Minibinder substitutions against an Opitutaceae cytochrome c domain-containing protein

Target sequence: MSTSRLLAISLLSAFGLLTGCSKSAESPRASAAPSAPTADLANGKAVFERVCAACHQPTGLGLPGTFPPLAGSEILTRGDGSTVVRIVLHGLQGPITVGGNTFNSVMPPQGPMLKDNEISDAISYARSSWGNRASAVSEATVRTLRATVKRDGMWTWPELDKETGGK

Starting binder sequence: DAEEAIELYFEFNMSFLRALERLLREIRRAGGDDKELLEAEREFVQGFMKTRQEMVKEIMKLRREEDQ

The two are predicted to dock like this:
């Protein structure tokens, strides 16, 4: 309601300018995002270097016996990337095998420190780096998994493998 | 506060590789062999992992306190 309505009433004893309270006809917002997942790989590289590269190295080769490689990693490049989103959000502990080698280090959760777009961009960067050729991960995928996966502890590989259907 | 702790966490992670390279370079300059370099790397990485994990725990604690 504008102050102009009050003045118009006071000056004109007969007017039909008040067509009622018009509300903005706001079109329903459609989530009309492109169907193919996209990510900001420049931001992904920056986030990866800020957080992930300390362990996995800028080369994605990790440290032998300590930190698993991301270059050529079946876990990283698996499916649509939702497995690695779960790992990044909540962490991973206990033994895993990558490239025929066993690692038994702790990867602490990053979800408390990183926004959904930062996680999606960093994962997408890694999934397309060092010879990896896997699809991008959308911010929406990260947002959904953060909202729907409820846990207080880090994943173990058997739990995560079962959660993602064994494949 | 949590945001300040998160910025320190990022700075800690970003500084790790440079600090490790500096340590190993100083050991080589002092005449260290490959065995000494590997042992120093292992100890430095172990300390980094422990500190990083402690920082994550503190951030999670601060976030819970701020949500209350």
């Amino acid at each position: 309601m504008s102050t102009s309505r009050l003045l118009a009433i006071s000056l004109l004893s007969a007017f039909g300018l008040l067509t009622g309270c018009s509300k903005s006809a706001e079109s329903p917002r459609a989530s009309a995002a492109p169907s193919a997942p996209t990510a900001d790989l420049a931001n992904g590289k920056a986030v990866f270097e800020r957080v992930c590269a300390a362990c996995h190295q800028p080369t994605g080769l990790g440290l032998p016996g300590t930190f698993p490689p991301l270059a050529g990693s079946e876990i990283l490049t698996r499916g649509d990337g939702s497995t690695v989103v779960r790992i990044v959000l909540h962490g991973l502990q206990g033994p895993i095998t990558v490239g025929g080698n066993t690692f038994n280090s702790v990867m602490p959760p990053q979800g408390p420190m990183l926004k959904d777009n930062e996680i999606s961009d960093a994962i997408s960067y890694a999934r397309s780096s060092w010879g990896n050729r896997a699809s991008a991960v959308s911010e929406a995928t990260v947002r959904t998994l953060r909202a729907t996966v409820k846990r207080d502890g880090m994943w173990t590989w058997p739990e995560l493998d079962k959660e993602t259907g064994g494949k | 506060d949590a945001e300040e702790a998160i910025e320190l966490y990022f700075e800690f992670n970003m500084s790790f590789l440079r600090a490790l390279e500096r340590l190993l370079r100083e050991i080589r300059r002092a005449g260290g062999d490959d065995k000494e370099l590997l042992e120093a790397e292992r100890e430095f990485v172990q300390g980094f992992m422990k500190t990083r994990q402690e920082m994550v725990k503190e951030i999670m604690k601060l976030r819970r306190e701020e949500d209350q």

The site on the target combines helical residues, including R50, V51, A54, P112 and M113, with loop residues such as P58, L63, F67 and P108 to Q110. The binder meets it with two helices. All structures and binding effects here are inferred by computation, not observed. Substitutions are always in the binder, and target residues are marked as such.

Trial 1. With Q53M in helix 2, predicted binding comes out stronger than for the starting design. The glutamine only grazes target V106, whereas methionine rests against target P108 and M154, a nonpolar contact that may account for the gain. Q53M is carried forward.

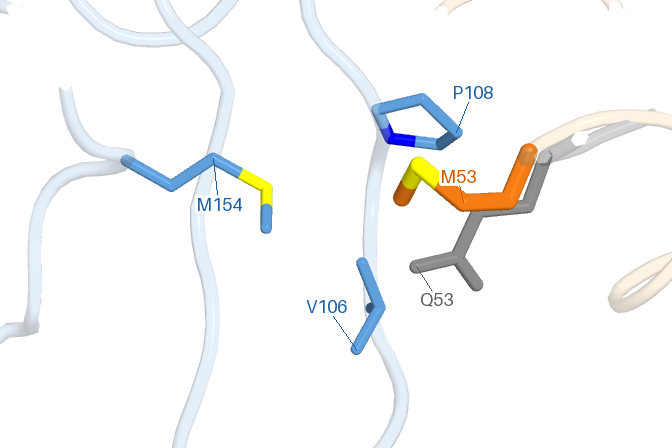
Q53M near target V106, P108 and M154, with the old side chain gray, the new one orange and target residues blue. Each close-up shows one of several predicted models, with close polar atoms joined by dashes; the text counts only contacts that most of the models share.

Trial 2. V56A in helix 2 is likely a major setback. Valine lies against target P108, P109 and M113, while alanine reaches only M113. Binder M49 picks up P108, but this apparently cannot replace valine's branched side chain against the two proline rings.

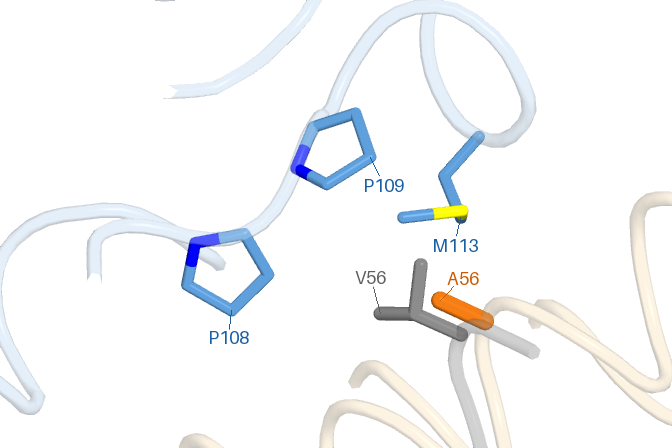
V56A with target P108, P109 and M113.

Trial 3. L17D in helix 1 appears inconsequential for predicted binding. Leucine leans on target P58, and aspartate only brushes target Q57 and P58. Trading a nonpolar contact for a charge at so little cost suggests a forgiving position. L17 stays.

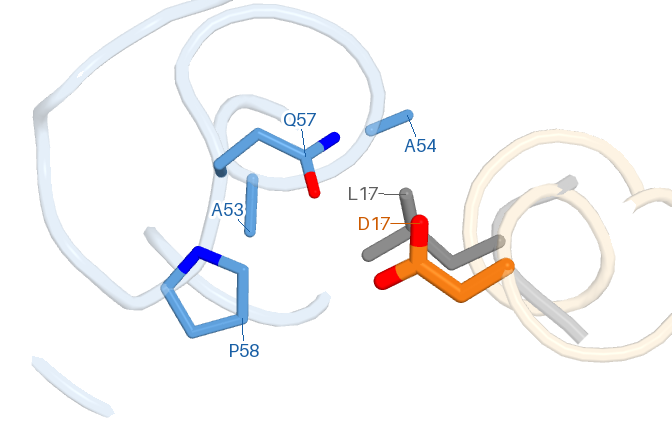
L17D with target A53, A54, Q57 and P58.

Trial 4. For F10Y in helix 1 with M49F in helix 2, the computed verdict is strongly unfavorable. Tyrosine keeps phenylalanine's contacts with target R50, V51 and L114, but hydrogen-bonds to the backbone of target M113 instead of packing against that residue. F49 retains target F67 and adds target V106. New contacts also form elsewhere, so the contacts do not readily explain the drop, and neither substitution can be singled out.

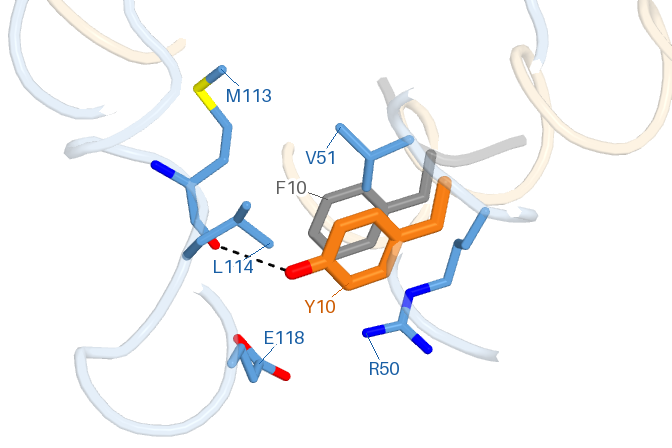
F10Y with target R50, V51, M113, L114 and E118.

Trial 5. With Y9R and N13S in helix 1, predicted binding is far weaker than for the best design so far. Y9 normally hydrogen-bonds to target Q110 and lies against target M113, while N13 skims target R50, V51 and A54. The variant cannot be placed reliably, so losing the aromatic ring is only a plausible cause.

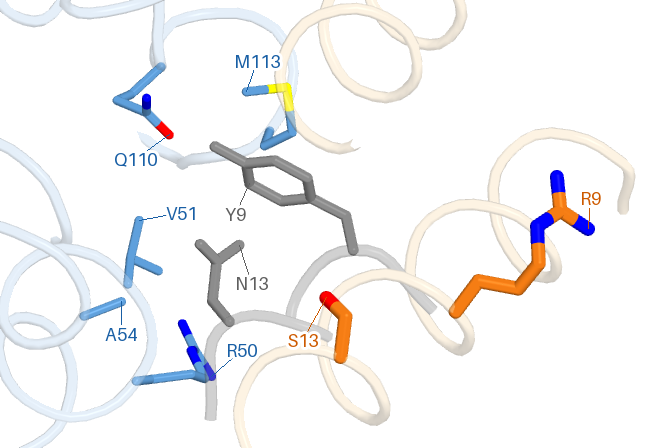
Y9R and N13S laid onto the earlier design's pose, with target R50, V51, A54, Q110 and M113.

Trial 6. R63K in helix 2 is likely a wash. Both side chains rest on target P112 and hydrogen-bond to its backbone, so one long, positively charged donor seems able to stand in for the other. R63 stays.

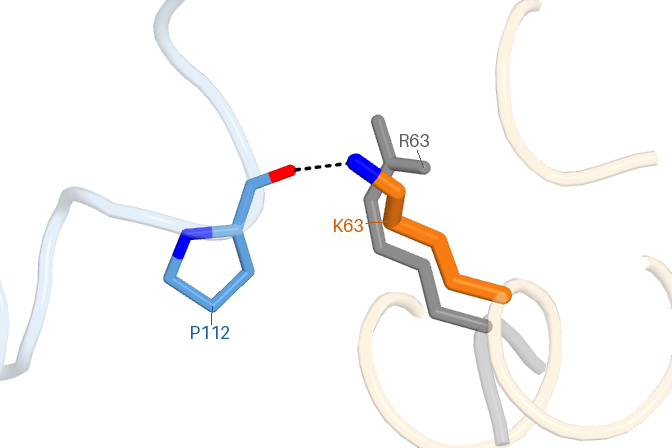
R63K with target P112.

Trial 7. M60L with R63W, both in helix 2, appears highly detrimental to predicted binding. The original residues both contact target P112, and the variant has no dependable pose. A branched leucine and a bulky tryptophan may fit there less well than two flexible chains, but their effects cannot be separated.

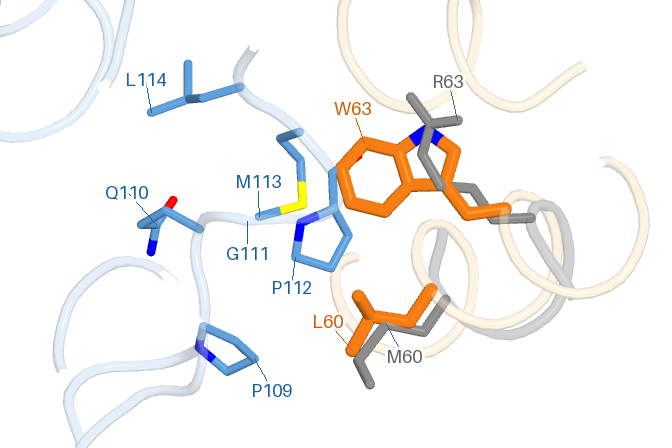
M60L and R63W laid onto the earlier design's pose, with target P109 to L114.

Trial 8. Looking at F48L with V56A in helix 2, the computed verdict is strongly unfavorable. F48 ordinarily covers target A54 and C55, and V56 covers target P108, P109 and M113. With both shrunk, the binder's placement is uncertain. V56A is already costly alone, so this says little about F48L.

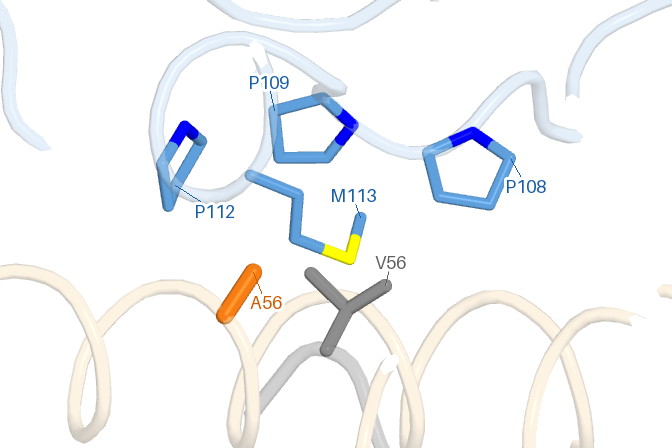
V56A with target P108, P109, P112 and M113.

Trial 9. With Y9D, modelled binding comes out much weaker than for the best design so far. The short, charged aspartate loses the hydrogen bond to target Q110 and hardly reaches target M113. Binder R52 takes over bonding to Q110 and binder M49 gains target P108, but L17 loses target P58 and V56 loses P108. Tyrosine probably helps seat the wider interface.

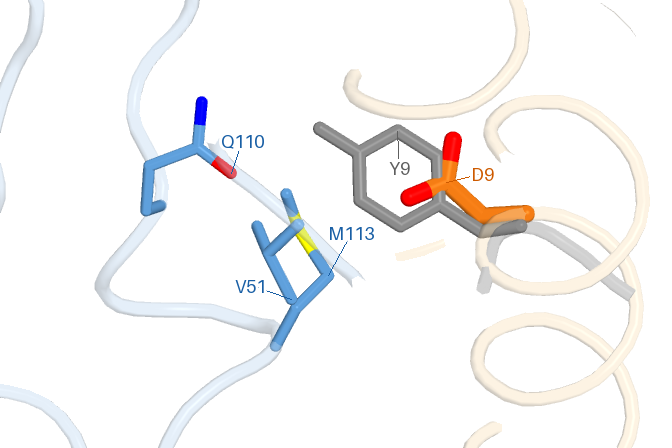
Y9D with target V51, Q110 and M113.

Trial 10. Y9R with M60R is likely a severe setback. The pair puts positive charges where tyrosine meets target Q110 and M113 and methionine meets target P112, and no reliable pose emerges. Charge may suit this largely nonpolar patch poorly, though neither arginine is tested alone.

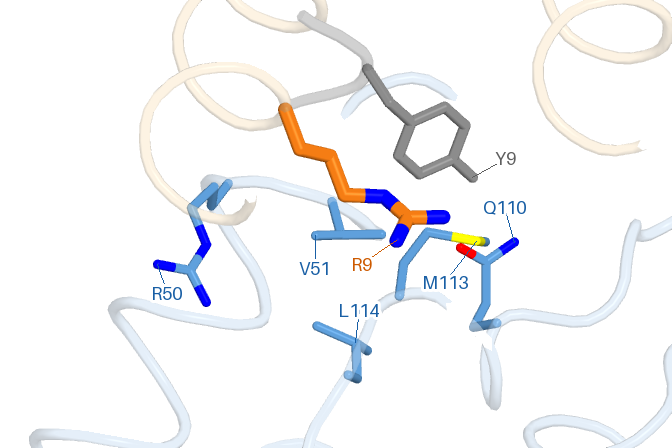
Y9R laid onto the earlier design's pose, with target R50, V51, Q110, M113 and L114.

Trial 11. E21Q in helix 1 with E41Q in helix 2 appears beneficial to predicted binding. Position 21 goes from no lasting contact to grazing target P58, and position 41 from grazing target L63 to resting on it. Binder L20 also reaches L63 and binder L17 gains target A53, while F48 loses target A54. Neutral amides may sit more easily than carboxylates beside these nonpolar loop residues. Both substitutions are carried forward, with the credit undivided.

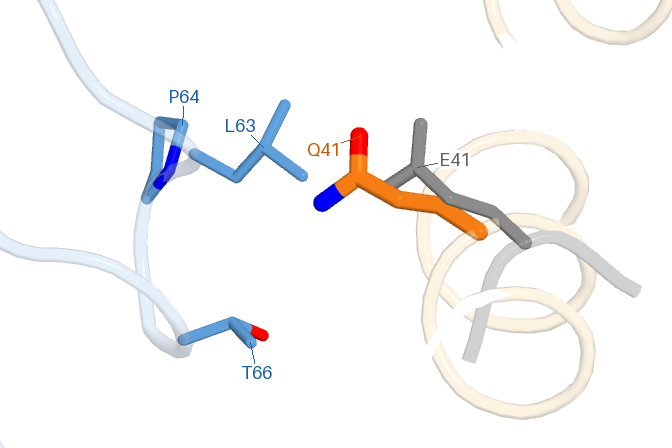
E41Q with target L63, P64 and T66.

Trial 12. For F10L with F48M, the computed verdict is strongly unfavorable. F10 spans target R50, V51, M113 and L114, but leucine makes only glancing contact with the first two. Position 48 shifts from target C55 to A54, and binder R52 and V56 lose their packing against target P108. The underfilled space at position 10 is a reasonable suspect, though both rings are removed together.

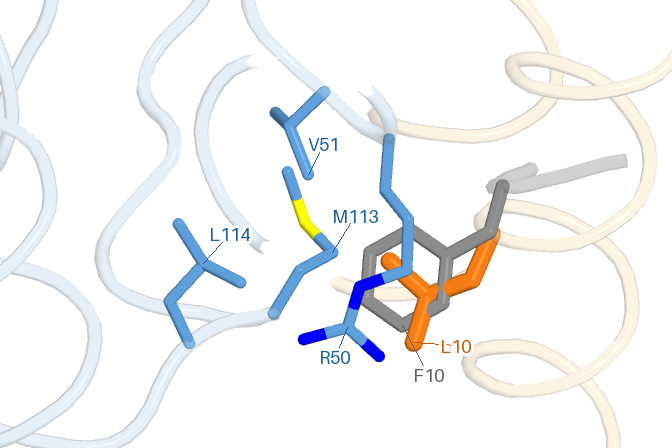
F10L with target R50, V51, M113 and L114.

Trial 13. With A5K and E26M in helix 1, predicted binding is about equal to that of the best design so far. Neither position holds a contact with the target before or after, which probably explains the indifference to charge. Neither substitution is kept.

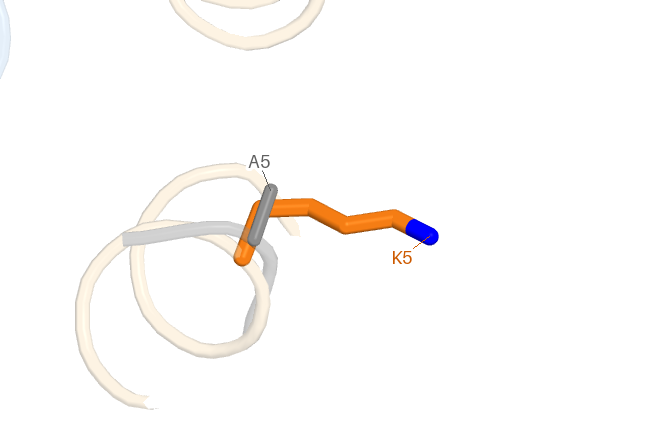
A5K, with no target residue close enough to draw.

Trial 14. F44L with M53Q in helix 2 is likely an improvement. Position 44 has no lasting target contact either way, and restoring glutamine at 53 gives up target P108 and M154. Binder L24 replaces L20 and Q41 against target L63. The contacts do not explain the gain, but they suggest that the methionine from trial 1 is dispensable in this background. Both substitutions are carried forward.

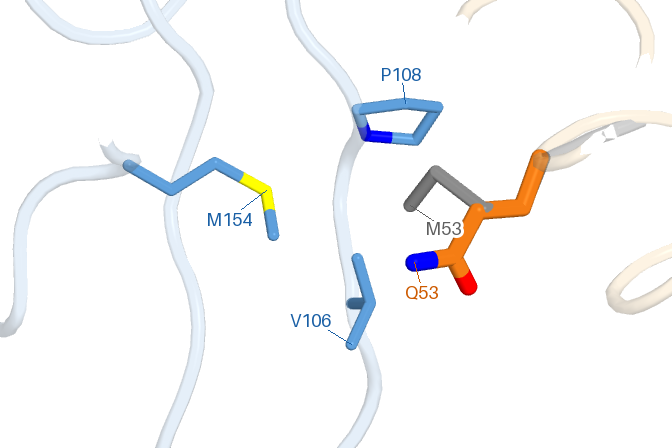
M53Q with target V106, P108 and M154.

Trial 15. E26M with E36A in helix 2 appears inconsequential for predicted binding. Neither the old nor the new side chains engage the target, so removing these negative charges presumably matters little. The pair is not kept.

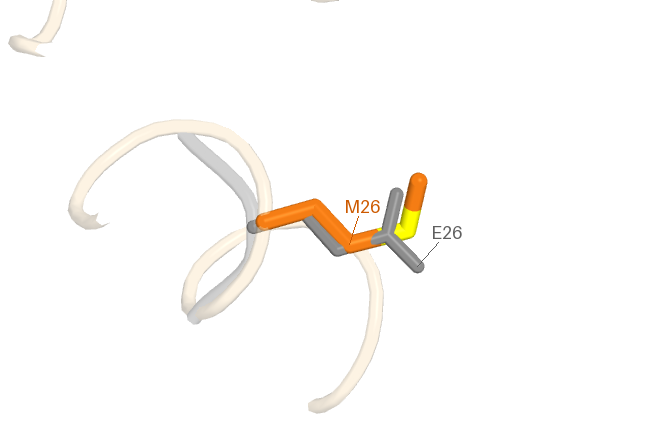
E26M, with no target residue near enough to show.

Trial 16. Looking at E26M with K35P in helix 2, the computed verdict is neutral. Both positions remain without steady target contacts. Proline often disrupts helices, yet seems tolerated here. This pair is also left behind.

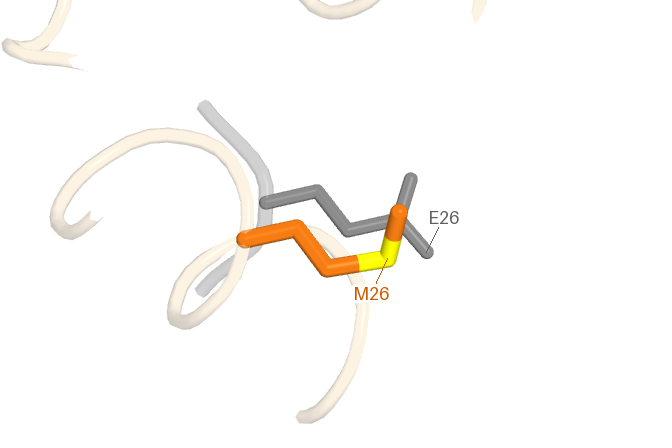
E26M, drawn without target residues because none is close.

Trial 17. With Y9F and Q21L in helix 1, predicted binding falls far below that of the best design so far. Phenylalanine still lies against target M113 but lacks the hydroxyl that bonds to target Q110, which binder R52 takes up instead. Position 21 still grazes target Q57 but no longer P58. Binder L24, R52 and V56 lose target L63, P108 and P109, respectively. The hydroxyl may matter, although Q21L could contribute.

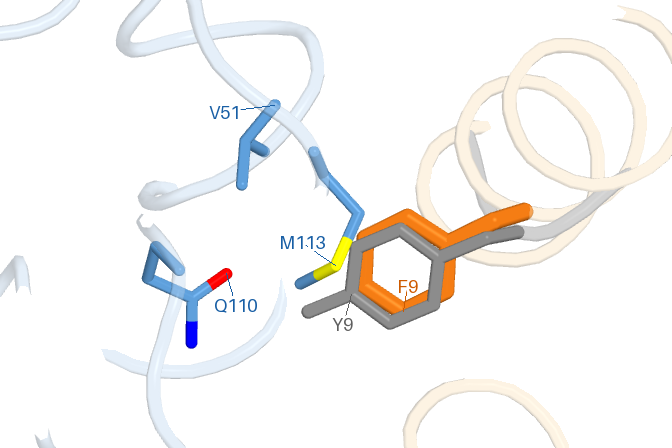
Y9F with target V51, Q110 and M113.

Trial 18. M49F with R63Q is likely a large setback. F49 keeps the contact with target F67, and Q63 keeps the backbone hydrogen bond to target P112 while also resting against it. Binder Q41 replaces L24 at target L63. These small shifts leave the drop unexplained. M49F is shared with trial 4, but the lost charge at 63 could also be responsible.

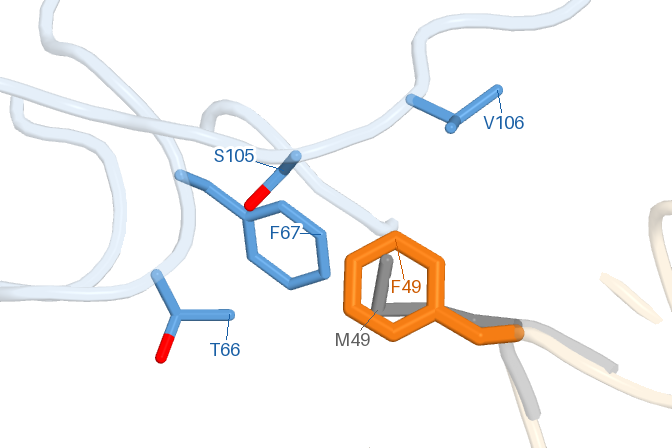
M49F with target T66, F67, S105 and V106.

The best design overall comes from trial 14 and differs from the start by E21Q, E41Q and F44L. It is predicted to bind far better than the start, with a confidently modelled interface.

Final binder sequence: DAEEAIELYFEFNMSFLRALQRLLREIRRAGGDDKELLEAQRELVQGFMKTRQEMVKEIMKLRREEDQ

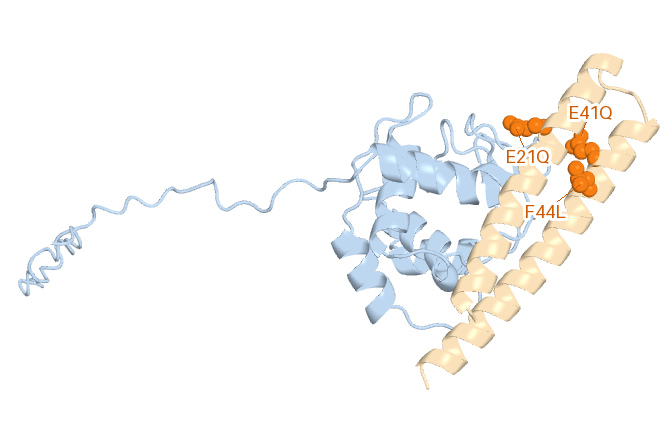
The final complex, with the target pale blue, the binder pale orange and side chains that differ from the start as orange spheres.

Against this target, the predictions favor nonpolar coverage of its P108 to L114 stretch, supported by hydrogen bonds. The clearest preferences are tyrosine at binder position 9, reaching target Q110 and M113, and valine at 56, against target P108, P109 and M113. Aspartate at 9 and alanine at 56 are each costly alone. Paired substitutions suggest keeping phenylalanine at 10 over target R50, V51, M113 and L114, phenylalanine at 48 by target C55, and flexible methionines at 49 and 60 against target F67 and P112. Arginine and lysine serve about equally at 63, bonding to the target P112 backbone.

Near target P58 and L63, the predictions favor glutamine over glutamate at binder positions 21 and 41, taken as a pair. Leucine at 44 with glutamine at 53 is also favored, for unclear reasons, while positions 5, 17, 26, 35 and 36 tolerate the substitutions tried. They argue against shrinking the central nonpolar side chains and, less certainly, against adding charge at 9 or 60 or rigid bulk at 49 or 63.